# Tuning a minibinder against a PAS domain protein

The surface this binder covers is a patchwork of helical segments, strand residues and loops, where oily side chains lie beside polar and charged ones. It belongs to a PAS domain-containing protein from Parvibaculum, and the sequence here may be just one domain of it.

Target sequence: MYQASCGKYVEVSQEQLPDRHPVAVFARYWSAKRHVGSSLPRRSDLKPSEMLSAIPWLLILERCGQAPDWQFRYRLAGTGCTELFGVDYTNRLLGENIDPEAMKIRRQEFFHALNRREPIFSQTPLPIPDREFITAYRGVFPVTTDGSQADQIFCVIAADKAKV

The 83-residue starting minibinder: MEVENLKLKYDSKDGYLQVSYKLDKKEAKESKKAFKEKKPMPGLNDEQADFLADLIKGRKTEISVKYDKKSGLFKVEFKIPEN

Co-folded model of the target and the binder:
């Protein structure tokens, strides 16, 4: 099984997100945790107990390996993500059926967020057969474990109509 | 045995978060003892352990362990009240 609608990826601004959508709620939380200027939130300052309503739609990935062949290993996956979407962004749910180019695009999005040290927001159809008419918002949030390198991604993804 | 993912489910109707993962029988049984004794949970890496510890801090969390026929493993589950 493969994702037939991966070409409809659209980057959006934070202001386009519905106010109570999990992505918007987490975006405000993420922003509140960054210091002045271009600093990133530290992983240690992001407390799950402060983001309960967004947790079901949360993925946490860490960058690992060495340049230029960086890899992403996910550490947490909310069941909201795994139940609603095909999983073109997680290794366990992708299987062998995802288009390699779609995977490359998702990895490039992660690298872009890490390099710019800013979140990226997007909207895309669900990569699930017979449910591609349903769309989801995505937020890709860079995070630092050491206060210096952008080495983790918090990704929040939920159907457009989801509310916290 | 190494836990690959924590599975997180929020029940907004009843106001609790479920955190679950799977382990072999021995480590699943150790998990109940470790939880009661406030020791590190078997199978979790440091990030997963810190994540879970923060969620249960100050909350009356229940732990359960039950066999999962589909995987042949044991499901370790925490029920964490929102309040």
């Amino acid at each position: 099984m493969y994702q037939a609608s991966c070409g409809k990826y659209v980057e959006v601004s934070q202001e386009q997100l519905p106010d109570r959508h999990p992505v918007a709620v987490f975006a405000r939380y993420w922003s509140a945790k960054r210091h002045v200027g271009s600093s990133l939130p530290r992983r240690s300052d992001l407390k799950p107990s402060e983001m309960l309503s967004a947790i079901p739609w949360l993925l946490i990935l860490e960058r690992c390996g060495q340049a230029p062949d960086w890899q992403f290993r996910y550490r947490l996956a909310g069941t909201g993500c795994t139940e609603l979407f095909g999983v073109d962004y997680t290794n366990r749910l992708l299987g062998e059926n995802i288009d390699p180019e779609a995977m490359k695009i998702r990895r490039q999005e992660f690298f872009h967020a890490l390099n710019r040290r800013e979140p990226i927001f997007s909207q895309t159809p669900l990569p699930i057969p017979d449910r591609e008419f349903i769309t989801a918002y995505r937020g890709v949030f860079p995070v630092t474990t050491d206060g210096s390198q952008a080495d983790q991604i918090f990704c929040v993804i939920a159907a457009d109509k989801a509310k916290v | 045995m190494e836990v690959e993912n924590l599975k997180l489910k929020y029940d907004s109707k009843d106001g609790y978060l479920q955190v679950s993962y799977k382990l072999d029988k021995k480590e699943a049984k150790e998990s109940k003892k470790a939880f009661k004794e406030k020791k590190p949970m078997p199978g979790l890496n440091d990030e997963q352990a810190d994540f879970l510890a923060d969620l249960i801090k100050g909350r009356k969390t229940e732990i359960s362990v039950k066999y999962d026929k589909k995987s042949g493993l044991f499901k370790v589950e925490f029920k964490i009240p929102e309040n």

Every structure and outcome below is computed, and none comes from an experiment. Each variant is compared with the baseline, the best design so far. At the outset that is the starting design, which has no reliable predicted placement on the target.

## K7E/E82A

Q: Would the K7E/E82A variant be predicted to bind more weakly than the baseline, or more strongly?

A: Probably neither; they come out roughly equal. The binder's first strand has a charge reversed, and a loop loses an acid. Neither design settles onto the target, so there are no contacts to compare. The baseline stays.

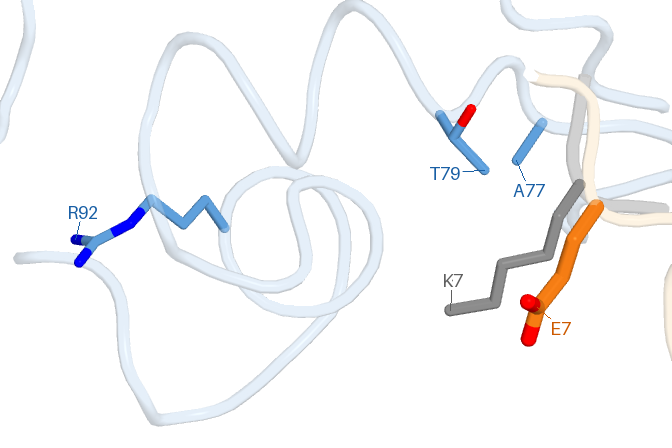
K7E near the target's Ala77, Thr79 and Arg92, with the old side chain in gray, the new one in orange and target residues in blue. Each close-up shows one of several predicted models, with close polar atoms joined by dashes; only those that persist from model to model count as bonds in the text.

## L17W/D54H

Q: Does L17W/D54H weaken predicted binding?

A: Yes, it does. Bulkier rings enter the binder's second strand and second helix. With no dependable pose before or after, contacts cannot explain the decline or assign it to either mutation. Both are dropped.

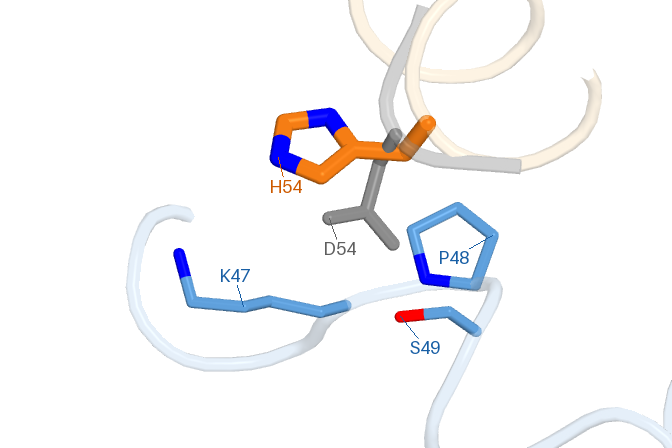
D54H beside the target's Lys47, Pro48 and Ser49.

## F51M/L52I

Q: Would F51M/L52I make the binder better?

A: Probably, yes, and the model now finds a credible pose. In the binder's second helix, Met51 rests against the target's Pro48 and Leu76, while neighboring Ile52 makes no lasting contact. Flexible methionine may fit this nonpolar spot better than a rigid phenylalanine ring, though Ile52 could be helping through the fold. The pair becomes the baseline.

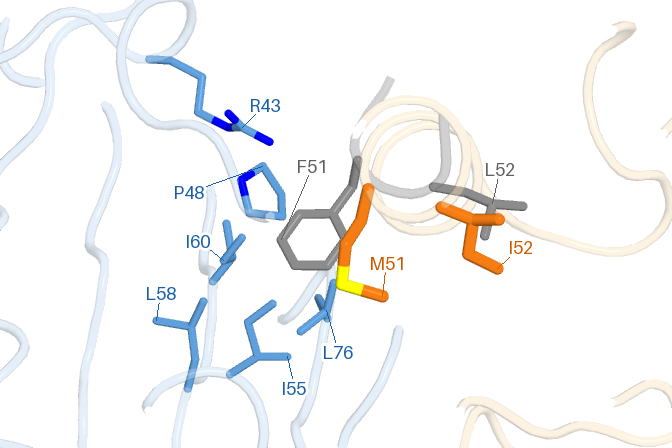
F51M/L52I with target residues including Pro48, Ile55 and Leu76.

## K7A

Q: Should we expect K7A to bind more weakly than the baseline, or more strongly?

A: More weakly, most likely. Lys7, in the binder's first strand, only grazes the target's Thr79, yet with alanine the pose becomes uncertain. So faint a contact hardly explains that; perhaps alanine supports the strand less well. Lys7 stays.

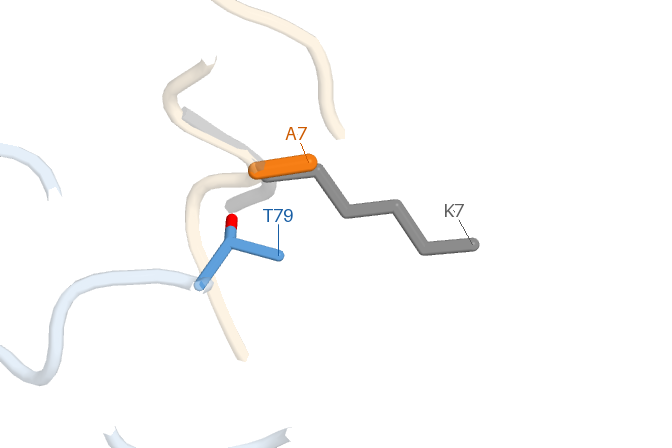
K7A next to the target's Thr79.

## L17E

Q: Does L17E weaken binding in the model?

A: No, it looks unaffected. The binder's Leu17 lies against the target's Leu52, and glutamate gives that up. Other binder contacts go too: Leu55 with target Ile55, Glu82 with target Leu52, and Arg59's hydrogen bond to the target's Ser49 backbone. The binder's Met51 gains target Ile55, which may partly compensate. The baseline is unchanged.

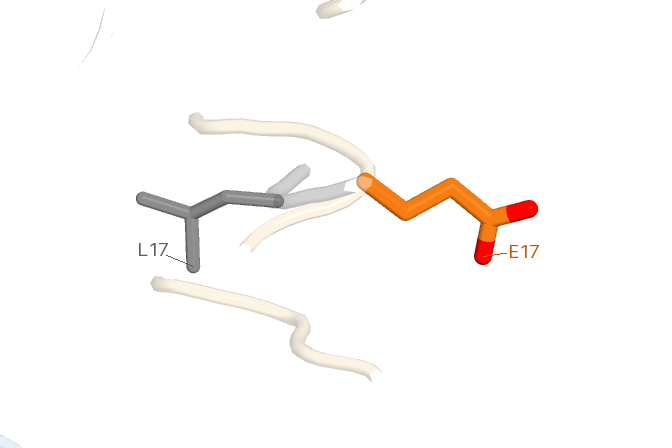
L17E, with the old binder overlaid on the new pose and no target residue near enough to draw.

## K7P

Q: Would K7P improve the binder?

A: Probably not; the prediction is worse. The light touch of the binder's Lys7 on target Thr79 gives way to an unresolved pose. Proline restricts the backbone and lacks an amide hydrogen, so, like alanine, it may suit this strand poorly. It is discarded.

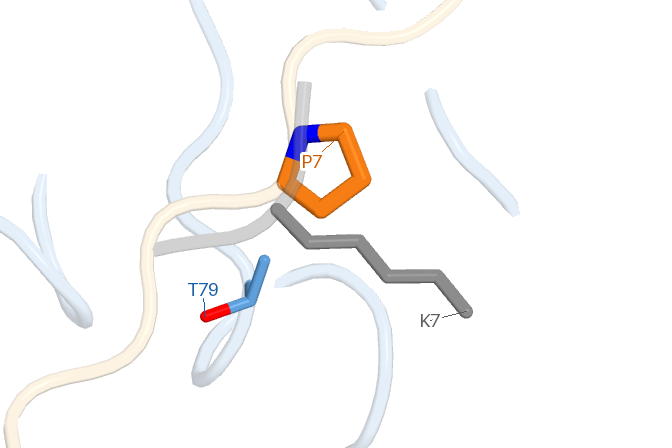
K7P alongside the target's Thr79.

## D24P

Q: Is the D24P variant expected to bind more weakly or more strongly?

A: Probably neither. Binder position 24 sits in a loop and makes no consistent target contact as aspartate or proline. Loops often accommodate proline more easily than strands do, but nothing is gained, so Asp24 remains.

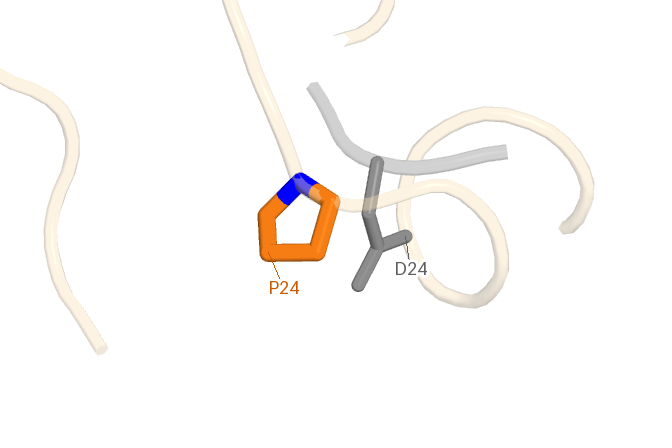
D24P, with no target residue close enough to show.

## G15L

Q: Does G15L weaken predicted binding?

A: No, it strengthens it. Neither glycine nor leucine at this position in the binder's second strand holds a steady target contact, so direct contacts don't account for the gain. Replacing a very flexible glycine may firm up the strand. G15L joins the baseline.

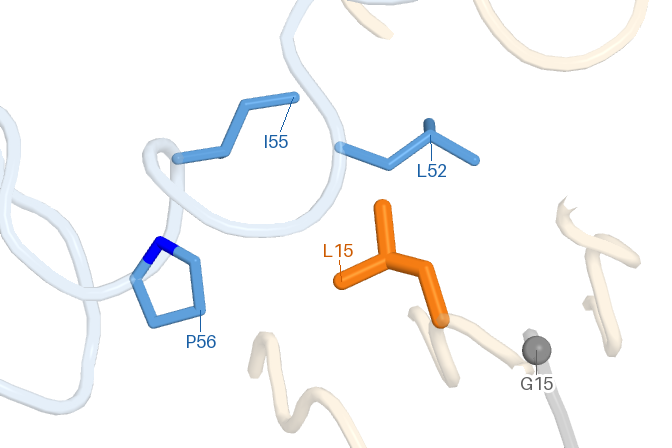
G15L with the target's Leu52, Ile55 and Pro56, the old binder overlaid on the new pose.

## D54T/L55I

Q: Would D54T/L55I make a better binder?

A: Probably not; it looks far worse, and the model can no longer place it reliably. In the baseline, the binder's Asp54 leans on target Pro48 and hydrogen-bonds to both the backbone and side chain of target Ser49. The binder's Leu55 meets the target's Pro48 and Ile55.

Both replacements branch close to the backbone, which helices tend to disfavor, and threonine also removes a carboxylate well suited to accepting hydrogen bonds. Either mutation could be responsible, and neither is kept.

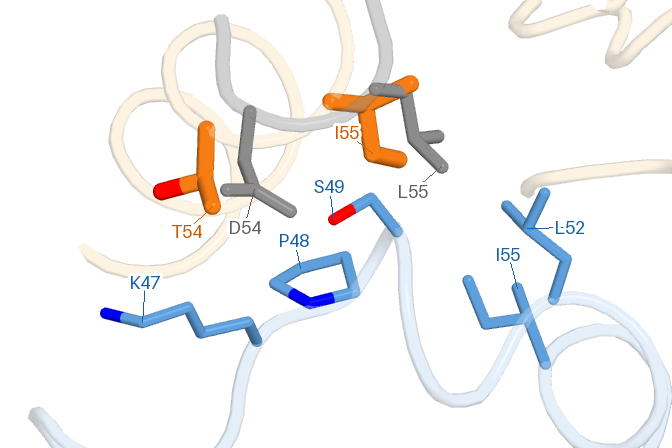
D54T/L55I facing target residues including Pro48, Ser49 and Ile55.

## L8R

Q: Would L8R be predicted to bind more weakly than the baseline, or more strongly?

A: Much more weakly, most likely. Leu8, in the binder's first strand, nestles against target Ile55 and makes a backbone hydrogen bond to target Thr79. With arginine, no trustworthy pose remains. A long, charged side chain probably fits badly against that oily neighbor, so the mutation is rejected.

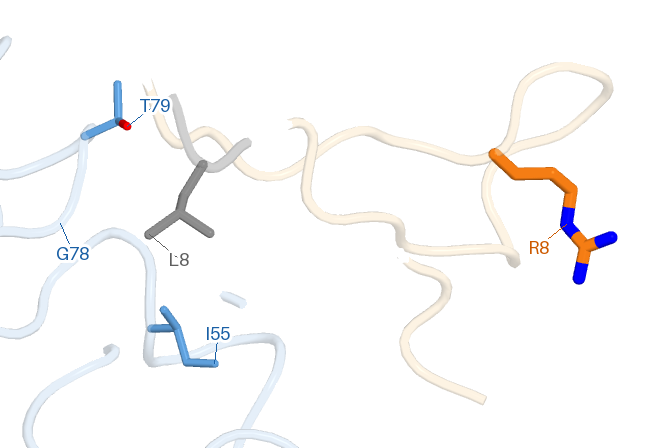
L8R near the target's Ile55, Gly78 and Thr79, with the variant overlaid on the earlier pose.

## E47S/D54W

Q: Does E47S/D54W weaken computed binding?

A: Yes, greatly, and the binder loses its defined placement. Its Glu47, in the second helix, forms a salt bridge with target Arg43 and lies against the target's Ile60, Arg75 and Leu76. Serine has neither that reach nor that charge. Tryptophan, meanwhile, puts a large ring where the binder's Asp54 hydrogen-bonds to target Ser49. Both losses are plausible causes, and the baseline keeps both acids.

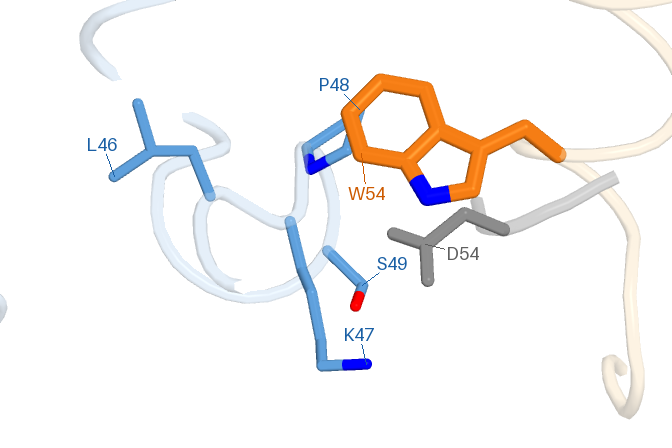
D54W near the target's Lys47, Pro48 and Ser49, with the variant overlaid on the earlier pose.

## L8I

Q: Would L8I make the binder better?

A: Probably, yes, by the prediction. The binder's Ile8 retains leucine's contact with target Ile55 and its backbone bond to target Thr79, and adds target Pro56. The binder's Leu15 also reaches that proline, although its Glu47 slips off target Leu76. Isoleucine favors strands and, unlike arginine, keeps this patch nonpolar, which may explain the gain. L8I is carried forward.

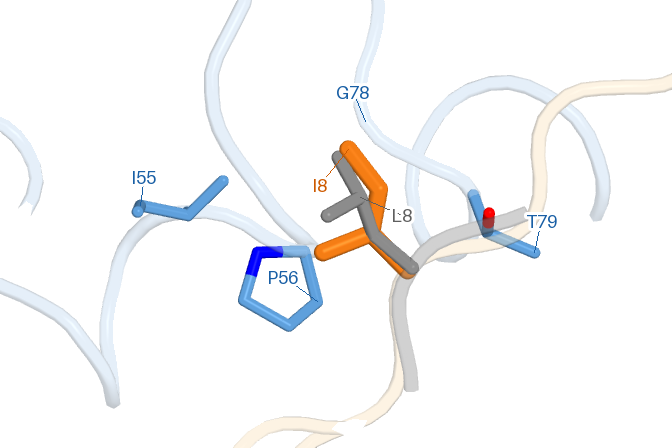
L8I among the target's Ile55, Pro56, Gly78 and Thr79.

## D14V

Q: Should D14V bind more weakly or more strongly in the model?

A: More strongly, most likely. Binder position 14 has no persistent target contact either way, so the interface offers no explanation. Valine suits strands much better than aspartate and may steady the second strand beside Leu15. D14V enters the baseline.

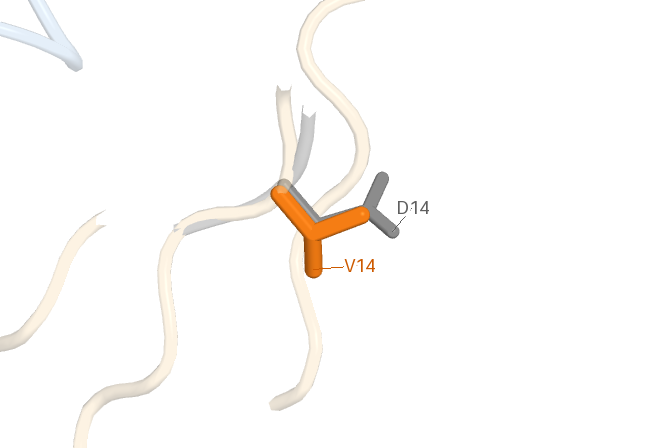
D14V, with no target residue within drawing range.

## Y10H

Q: Does Y10H weaken predicted binding?

A: Yes, it does. Tyr10, in the binder's first strand, covers the target's Leu52, Ser53 and Pro56, and histidine touches the same residues. The partners alone therefore don't explain the loss, but a smaller, more polar ring may cover them less well. Tyr10 stays.

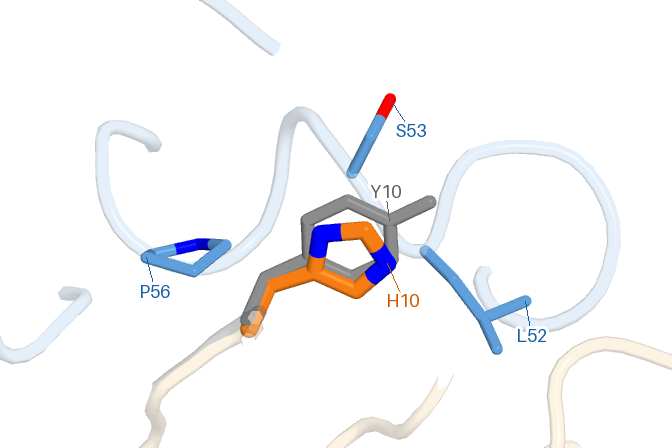
Y10H against the target's Leu52, Ser53 and Pro56.

## Q48F

Q: Would Q48F improve the binder?

A: Probably not; it is modelled as worse. Gln48, in the binder's second helix, just brushes the target's Arg75 and Thr90, whereas phenylalanine settles against target Leu76. The binder's Tyr10 also picks up target Val164, and its Leu15 and Met51 reach target Ile55.

However, the salt bridge from binder Lys9 to target Glu83 disappears, as does binder Asn45's packing against target Arg75. The added oily contact seems not to repay those losses, and Gln48 is retained.

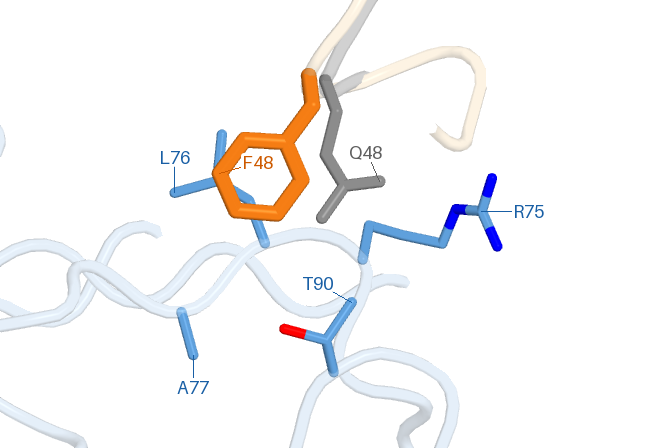
Q48F beside the target's Arg75, Leu76, Ala77 and Thr90.

## L6N/Y10V

Q: Is L6N/Y10V expected to bind more weakly than the baseline, or more strongly?

A: Far more weakly, most likely. The binder's Leu6 only skims target Thr79, while its Tyr10 spans the target's Leu52, Ser53 and Pro56. Neither replacement keeps a stable contact. The binder's Leu15 also loses target Leu52 and Pro56, and Lys9 loses its salt bridge, though Met51 gains target Ile55.

Together with Y10H, this suggests position 10 needs a large ring, but L6N may share the blame. Both mutations are dropped.

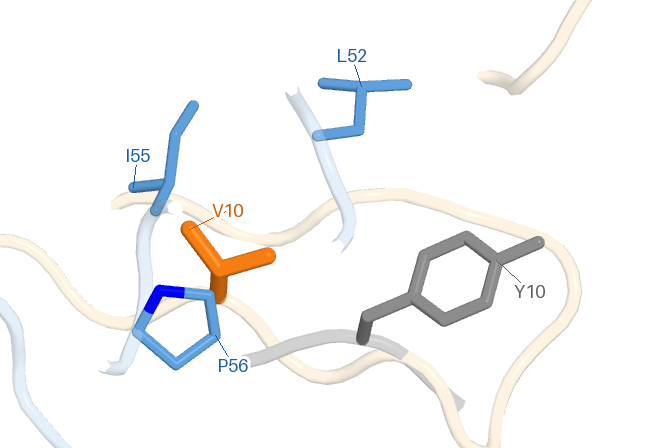
Y10V near the target's Leu52, Ile55 and Pro56, with the old binder overlaid on the new pose.

## D54E/G58A

Q: Does D54E/G58A weaken predicted binding?

A: No, it strengthens it. The binder's Glu54 preserves aspartate's contact with target Pro48 and its hydrogen bonds to target Ser49, and now also packs against the target's Lys47 and Ser49. Binder Ala58 lightly touches that serine, where glycine made no regular contact, and binder Met51 gains target Ile55.

Glutamate offers the same charge with longer reach, and both new residues favor helices more than the old ones do. Their contributions can't be separated, and both are kept.

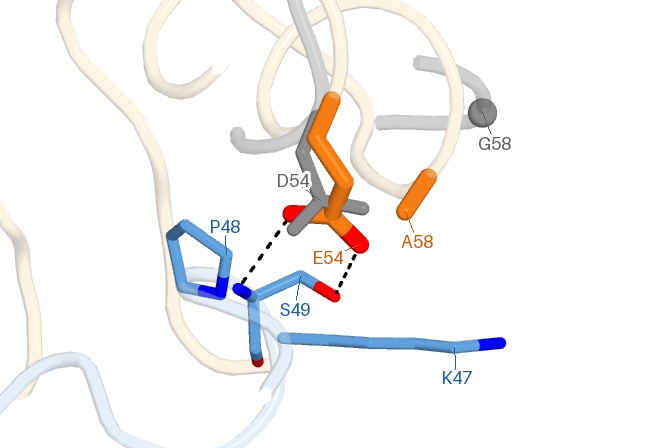
D54E/G58A beside the target's Lys47, Pro48 and Ser49.

## The resulting design

The best design carries L8I/D14V/G15L/F51M/L52I/D54E/G58A. It is predicted to bind far better than the starting design, with an interface the model places with confidence.

Its sequence: MEVENLKIKYDSKVLYLQVSYKLDKKEAKESKKAFKEKKPMPGLNDEQADMIAELIKARKTEISVKYDKKSGLFKVEFKIPEN

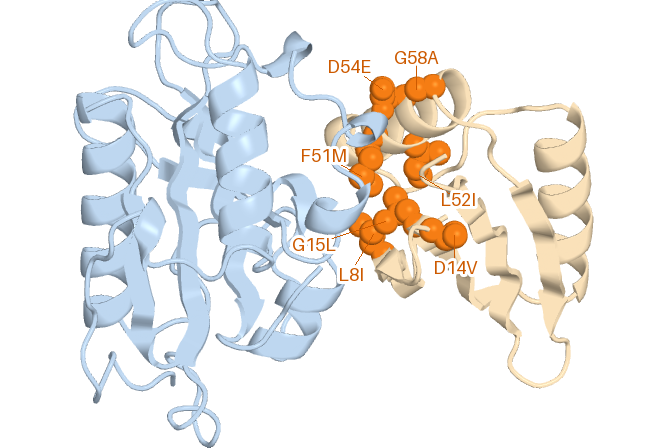
The whole final complex, with the target in pale blue, the binder in pale orange and side chains that differ from the start as orange spheres.

## What this target wants from a binder

The predictions favor nonpolar cover for the target's Leu52, Ile55 and Pro56. On the binder, that means isoleucine at position 8, with its backbone bonded to target Thr79, a large ring such as tyrosine at 10, and leucine at 15. The binder's Ile80 and Glu82 also rest on target Leu52. From the second helix, flexible Met51 reaches the target's Pro48, Ile55 and Leu76, while Leu55 covers target Pro48 and Ser49.

Around this core, the models favor well-placed polar partners. Binder Glu47 pairs with target Arg43, and binder Lys9 with target Glu83. Binder Asn45 hydrogen-bonds to the target's Asn91 and Arg75 backbone, while binder Glu54 and Arg59 bond to target Ser49. Valine at binder position 14 appears to help without a steady contact, perhaps by supporting its strand.

The predictions argue against arginine at binder position 8, alanine or proline at 7, a smaller side chain at 10, and phenylalanine at 48. They also counsel keeping the acids at 47 and 54, although those were only ever changed in paired mutations. Extra hydrophobic contact looks like a poor trade when it costs the polar partnerships around it.